User: What chemical problem does this site on the Corynebacterium phage tail assembly protein pose for a nanobody?

Target: MATFTLDSLREVVDKKYAPTVIEDGDTRYELPNILRLEKKKRDKIFDLIASIEGAIEDGDGEDFDAQLSIFSEIIETAEKNGNGKALVNNLDDPAMLLEVATSWMEASELGEAEL

Starting nanobody: EVQLQASGGGFVQPGGSLRLSCAASGYTLLFLYMGWFRQAPGKEREFVSAIRTVGVPTTYYADSVKGRFTISRDNSKNTVYLQMNSLRAEDTATYYCAPRLPLSRGPAGGYSKYWGQGTQVTVSS

Backbone model:
Amino acid sequence: MATFTLDSLREVVDKKYAPTVIEDGDTRYELPNILRLEKKKRDKIFDLIASIEGAIEDGDGEDFDAQLSIFSEIIETAEKNGNGKALVNNLDDPAMLLEVATSWMEASELGEAEL
Amino acid sequence: EVQLQASGGGFVQPGGSLRLSCAASGYTLLFLYMGWFRQAPGKEREFVSAIRTVGVPTTYYADSVKGRFTISRDNSKNTVYLQMNSLRAEDTATYYCAPRLPLSRGPAGGYSKYWGQGTQVTVSS
């Protein structure tokens, strides 16, 4: 049983739904948990995920560059400080892009803390 | 071509254990996570568990199986396992393996291409 103040509720939410952060010198990129994004951005990201799933159904799962482009667009959309394109340009190594995208998507999966 | 085959099912008494295997051939970035799903007669498909296929293995479990089932991966065999302990009658189902992305809202058809015949798990006295 929990009784909240608005401040204690904010603290709980800030901890539970922490952003994914990438720092590059003086630049800080932030990818908020998907529940904390505005609706327009959330809807776009779910549409992008659905397009990856559609490729699985169509047998186009081997188009590596197309899949990477979709992950890039997810990350660019999620970045909150207007620096999404700069972040994606710095993640030009596919391994870096995949690590950021999977880490953000894992963190955003509701109630799915790692065991 | 990417193919997945689930195996290892069987008949077991309540409280027993089984280990399922999902052998994969081929590869795609869409397999960032491999998942186990199950369907009992007359019921809808149910998510069971998922594991990250690359890097540090991150695992996910449906609430109904947490603490009883353990998902794992053997990269040398390109195989994902589901260790099922403390089995109950309600775990009776056909079990399937398929790719799953985090945050997926995918239609049932998105995974049915890879389900194949599945593997039957029957838990009964």

Expert: Its helices mix greasy and acidic side chains, so a binder must cover hydrocarbon without stranding carboxylates away from water. Initially, binder L29, L30 and L32 in CDR1 meet a hydrophobic patch including target F64 and F71, while L103 in CDR3 lies against target I34, I49 and M105. Binder R52 pairs with target E99 and E106. Numbering is sequential along each chain, not by an antibody scheme. Every structure and binding outcome here is computed rather than measured.

User: Estimate whether the binder swaps T28→Q, L101→W and G106→R improve, impair or maintain binding.

Expert: They likely maintain it, so the parent, the best design so far, stays. In CDR3, W101 extends beyond target I52 to E53, I56 and F71, and R106 forms salt bridges with target E53 and E57. In CDR1, however, Q28 gives up threonine's hydrogen bond to the target G61 backbone. Gains and losses may cancel.

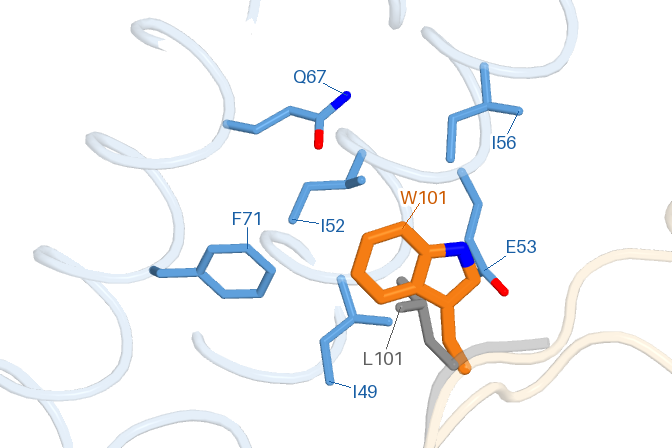
L101→W near target I52, E53, I56 and F71, with the old side chain gray, the new one orange and target residues blue. Here and below, any dashes link polar atoms that lie close in one sampled model; the text goes by what most predictions agree on, which may be fewer bonds.

User: Quick sanity check on T58→R, P102→G and Y114→A: gain, loss or wash?

Expert: A predicted loss, with no reliable placement of the variant. In the parent, T58 in CDR2 touches target E106, while P102 and Y114 in CDR3 cover target M105 and I56. Shrinking those two rings plausibly removes hydrophobic contact.

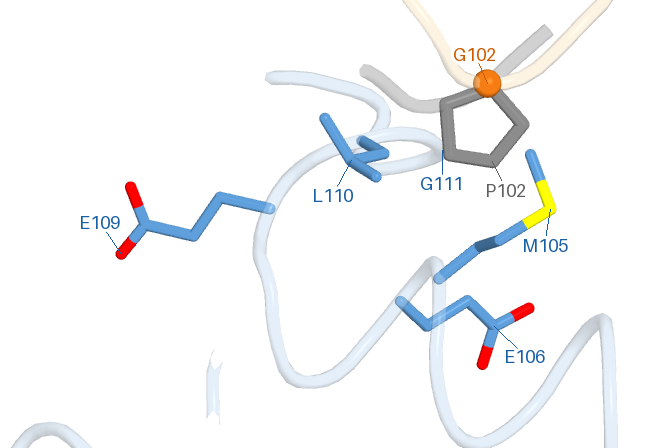
P102→G near target M105, E106 and E109.

User: Are T58→R, R100→W and P107→S tolerated without loss of affinity?

Expert: Yes, predicted affinity even improves, making this the parent. R58 adds a salt bridge to target E106, which threonine only touched. W100 forfeits the bridge to target E109, and position 107 makes no lasting contact either way. The new charge pair may help, though it is not isolated. T58→R also appeared in the previous variant, pointing suspicion there toward the other swaps.

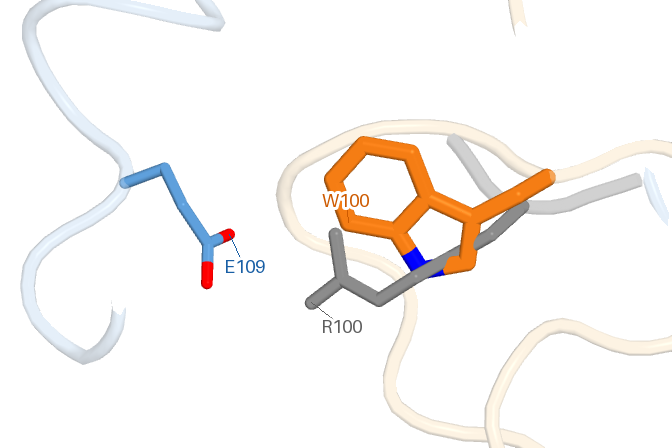
R100→W near target E109.

User: Gain, loss or no change from P102→S and R105→D?

Expert: A large predicted loss, and the complex cannot be modelled with confidence. The parent's P102 rests against target M105 and E109, and its R105 against target F46. Serine may loosen CDR3, while aspartate brings negative charge toward an acidic surface. Either could be responsible.

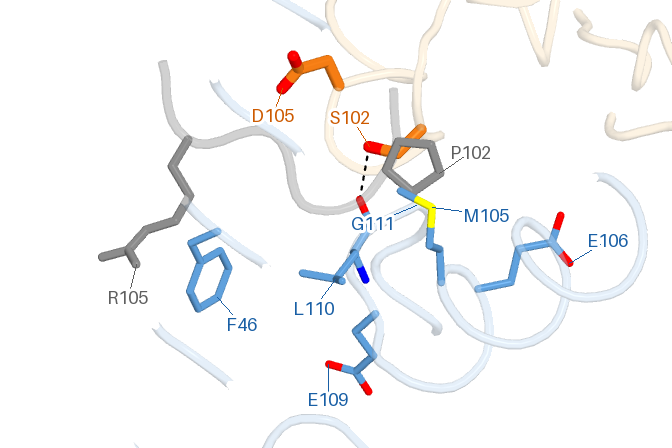
P102→S and R105→D near target F46, M105 and E109.

User: If the binder carried W100→Y and Y111→F, would binding get stronger?

Expert: Yes, it is predicted to strengthen, and both swaps carry forward. Y100 grazes target E109, where tryptophan had no stable contact. F111 keeps tyrosine's contacts with target E53 and I56, suggesting the hydroxyl is dispensable. Framework Y60 also gains a hydrogen bond to target E106, so the benefit may be indirect.

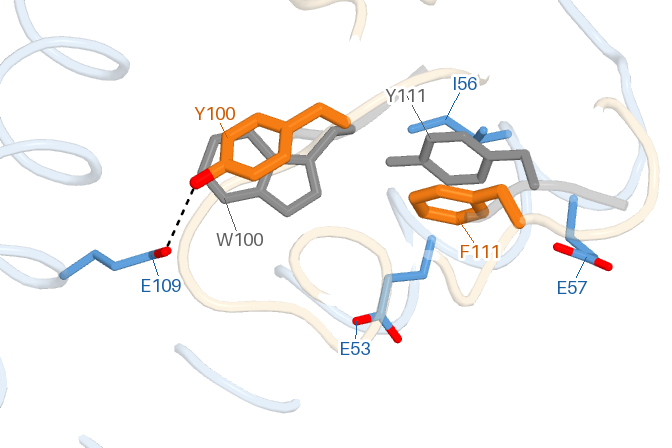
Y111→F and W100→Y near target E53, I56 and E109.

User: What would you estimate for L30→F, V54→S and P57→V?

Expert: They likely impair binding. Binder position 30 trades target G61 for F64, while CDR2 positions 54 and 57 remain without lasting contacts. The nanobody settles differently, losing hydrogen bonds from R52 to target T102 and from Y60 to target E106, which may outweigh the new aromatic contact.

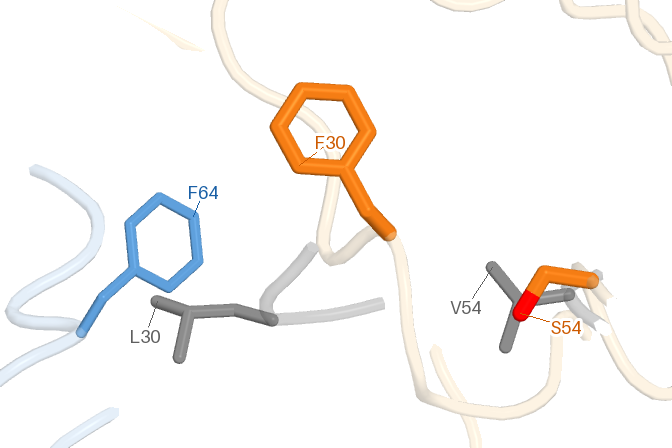
L30→F and V54→S with target F64, the old binder overlaid on the new pose.

User: Quick check on P57→V alone: gain, loss or wash?

Expert: A predicted wash, so the parent stays. Neither residue engages the target consistently. The preceding loss therefore more likely involves L30→F, V54→S or the combination.

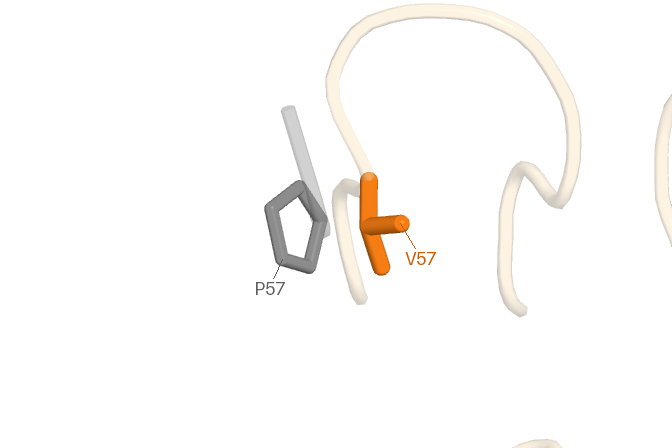
P57→V, with no target residue close enough to draw.

User: Can the binder take R105→N, G110→Y and Y114→Q without losing affinity?

Expert: No, predicted affinity falls sharply, and no dependable binding arrangement emerges. In this parent, R105 forms a salt bridge with target E53, and Y114 lies against target I56 and hydrogen-bonds to its backbone. The swaps remove that charge and that ring. Binder G110 has no regular partner, but tyrosine there might distort CDR3.

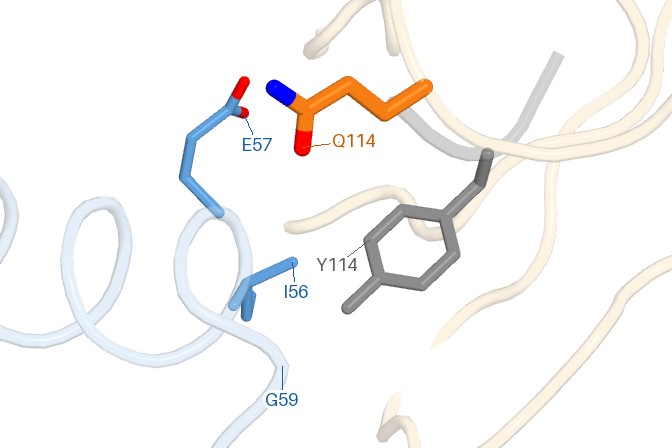
Y114→Q near target I56, E57 and G59, the variant overlaid on the earlier design's pose.

User: Gain, loss or no change from L30→R, G106→E and F111→P?

Expert: A large predicted loss. R30 only skims target G61, which leucine rested against, along with E62 and Q67. E106 on the binder loses glycine's faint contact with target E53. P111 abandons target E53 and I56, just brushing E57, and binder R105 loses its bridge to E53. Removing the ring and adding acid near acid are both plausible causes.

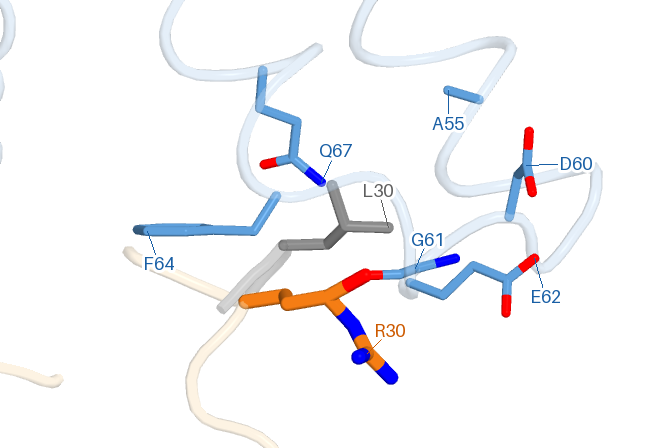
L30→R near target G61, E62 and Q67.

User: Would L30→F with A108→R make binding stronger?

Expert: No, predicted binding stays about the same, and neither is kept. F30 loses leucine's contact with target G61 without finding a stable replacement, and CDR3 position 108 stays clear of the target. Binder R105 loses its bridge to target E53, at little apparent cost.

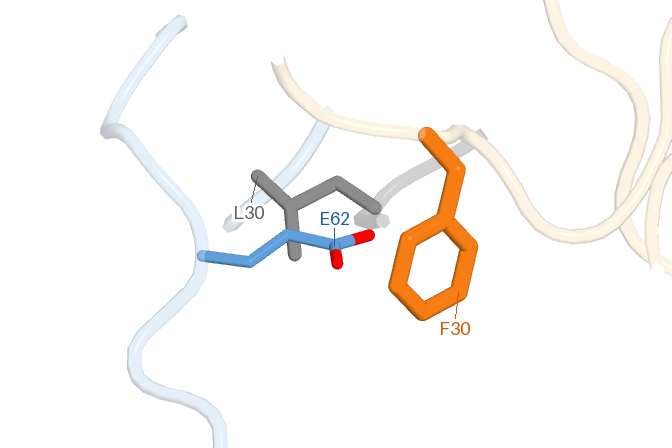
L30→F near target E62, the old binder overlaid on the new pose.

User: Estimate whether S104→E improves, impairs or maintains binding.

Expert: It likely impairs it. Serine at this CDR3 position sits against target E53, whereas glutamate meets target I49. The binder repositions, gaining CDR1 hydrogen bonds to target Q67 but losing L101's contact with target I52. This single swap suggests that a carboxylate fits poorly between an acid and a hydrocarbon.

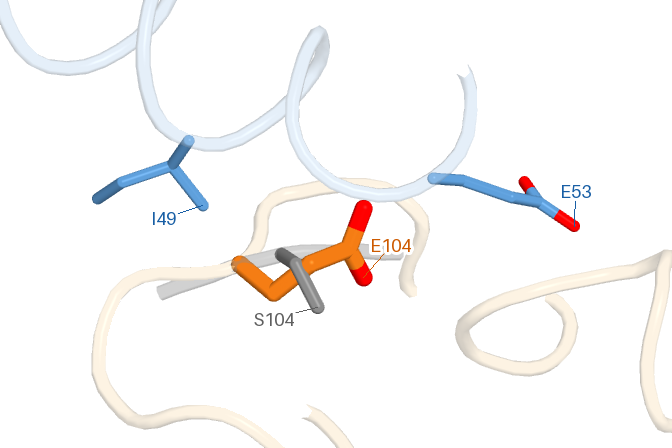
S104→E near target I49 and E53.

User: Sanity check on P102→F, G106→L and Y114→W: gain, loss or wash?

Expert: A large predicted loss. F102 reaches beyond target M105 to I49 and E53, but L106 finds no partner. W114 keeps target I56 and adds G59, yet lacks tyrosine's backbone hydrogen bond. The binder moves, and its Y60 leaves target E106 and L110. Extra bulk may disturb the overall fit.

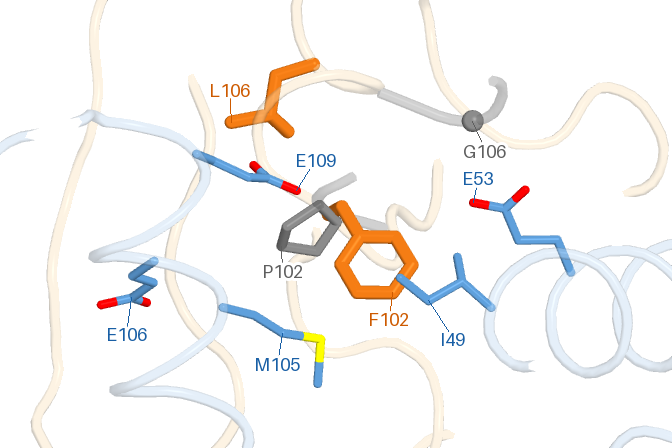
P102→F and G106→L near target I49, E53 and M105.

User: Are Y100→W, L101→D, L103→F and F111→L tolerated?

Expert: No, predicted affinity drops steeply, leaving the variant's placement uncertain. The parent's L101 covers target I52, I56 and M105, so aspartate would put charge against a greasy surface. That is a reasonable suspect, but the other swaps also alter CDR3 where it meets target E109, I49 and I56.

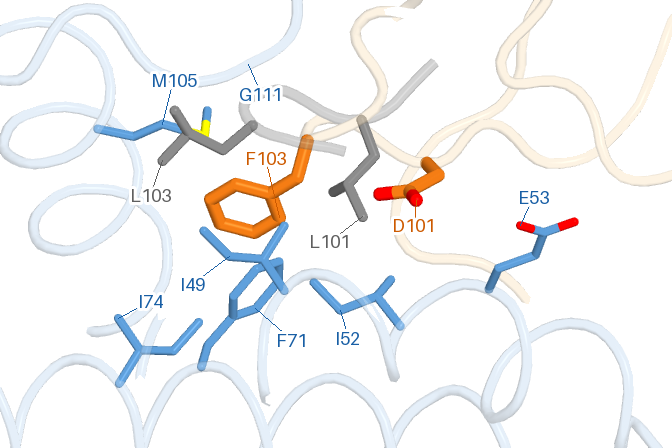
L103→F and L101→D near target I49, I52 and M105.

User: Gain, loss or no change from L32→W and Y100→F?

Expert: A predicted loss. W32 retains target F71 and L98, adds F64 and hydrogen-bonds to Q67. F100 exchanges a glancing contact with target E109 for L110. Binder R105 loses its bridge to target E53, but that also happened in a neutral variant, so the contacts do not explain this result.

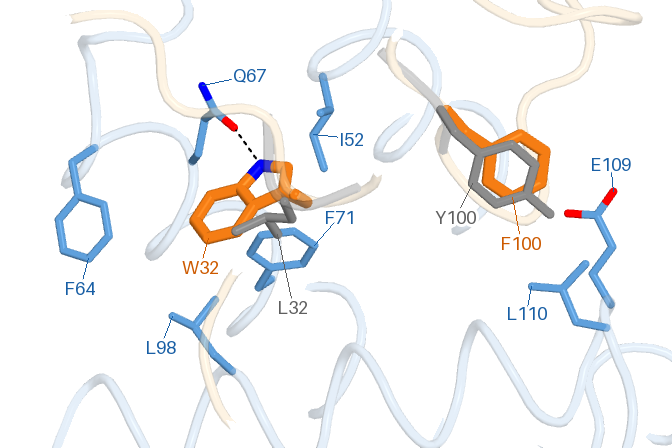
L32→W and Y100→F near target F64, Q67, F71, L98 and L110.

User: If the binder carried R58→S, Y100→R, L101→M and L103→F, would it bind more strongly?

Expert: No, it is expected to weaken. R100 regains the salt bridge to target E109, and F103 adds target F46 and W104. However, S58 loses arginine's bridges to target E99 and E106, and M101 leaves target I52, I56 and M105 for E53. The binder reorients, pulling L32 off target F71. These losses may outweigh the gains.

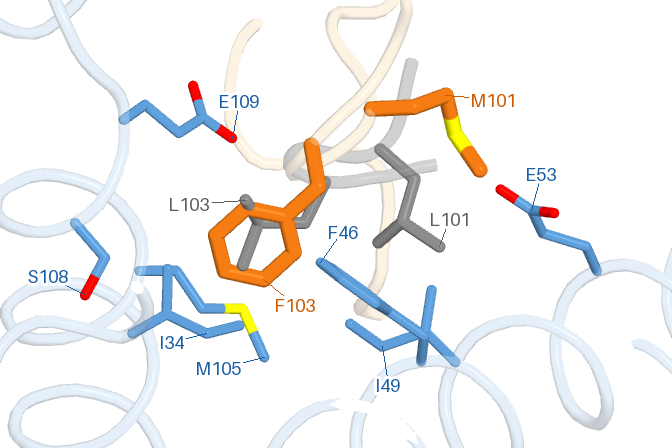
L103→F and L101→M near target I34, F46, I49, E53 and M105.

User: What is your estimate for L30→F, Y100→L, G106→N and A108→R?

Expert: They likely improve binding, and all four enter the parent. Leaving target G61, F30 nestles among target I52, A55, I56, Q67, I70 and F71, a largely hydrophobic pocket suited to a ring. L100 and R108 have no lasting contacts, and N106 brushes target E57 instead of E53. L30→F with A108→R was neutral, so Y100→L, G106→N or both may let the ring settle there.

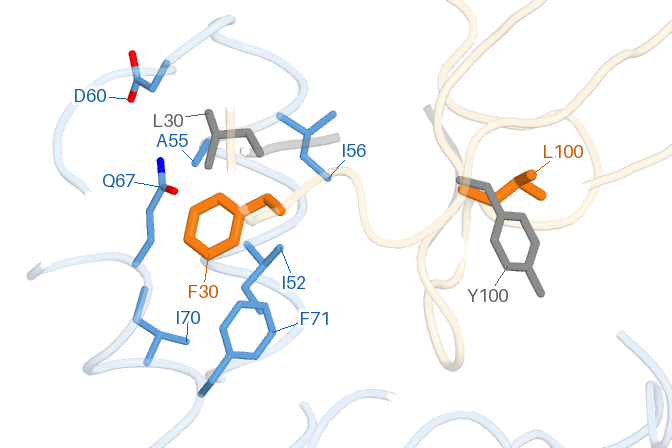
L30→F and Y100→L, with target I52, A55, I56, Q67, I70 and F71.

User: Quick check on Y33→K: gain, loss or wash?

Expert: A predicted gain, and the swap is kept. In CDR1, lysine replaces tyrosine's hydrogen bond to target E106 with a salt bridge while staying snug against that residue. Binder R58 loses its own bridge to E106, so lysine seems to take over as the better-placed partner.

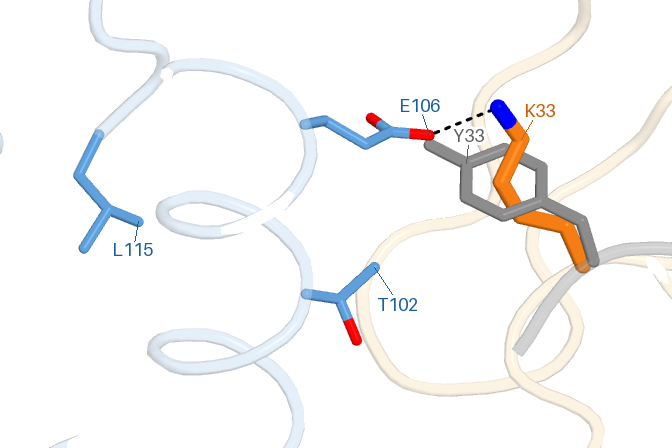
Y33→K near target T102, E106 and L115.

User: Which design comes out best, and what does this target want?

Expert: That last variant, with a confidently modelled interface and far better predicted binding than the start. It carries L30→F, Y33→K, T58→R, R100→L, G106→N, P107→S, A108→R and Y111→F.

Final nanobody: EVQLQASGGGFVQPGGSLRLSCAASGYTLFFLKMGWFRQAPGKEREFVSAIRTVGVPRTYYADSVKGRFTISRDNSKNTVYLQMNSLRAEDTATYYCAPLLPLSRNSRGGFSKYWGQGTQVTVSS

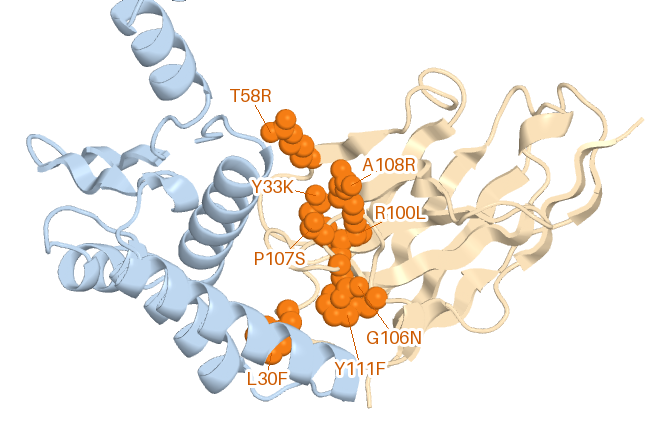
The whole final complex, target pale blue and binder pale orange, with side chains that differ from the start as orange spheres.

Expert: The predictions favor hydrophobic side chains across the helices, with positive charges beside the acids. In CDR1, L29, F30 and L32 cover the patch around target F64 and F71, although F30 finds its pocket only in a suitable background. K33 and R52 supply cations for target E106, with R52 also reaching E99. In CDR3, L101 meets target I52, P102 meets M105, and L103 nests against I34 and I49. Rings at binder positions 111 and 114 cover target I56, with Y114 also hydrogen-bonding to its backbone.

The predictions disfavor acid at binder position 104. With less certainty, since the swaps came in groups, they also disfavor acids at 101, 105 and 106, replacing P102, R105 or Y114, and removing the ring at 111. Larger side chains and extra contacts alone do not ensure better predicted binding.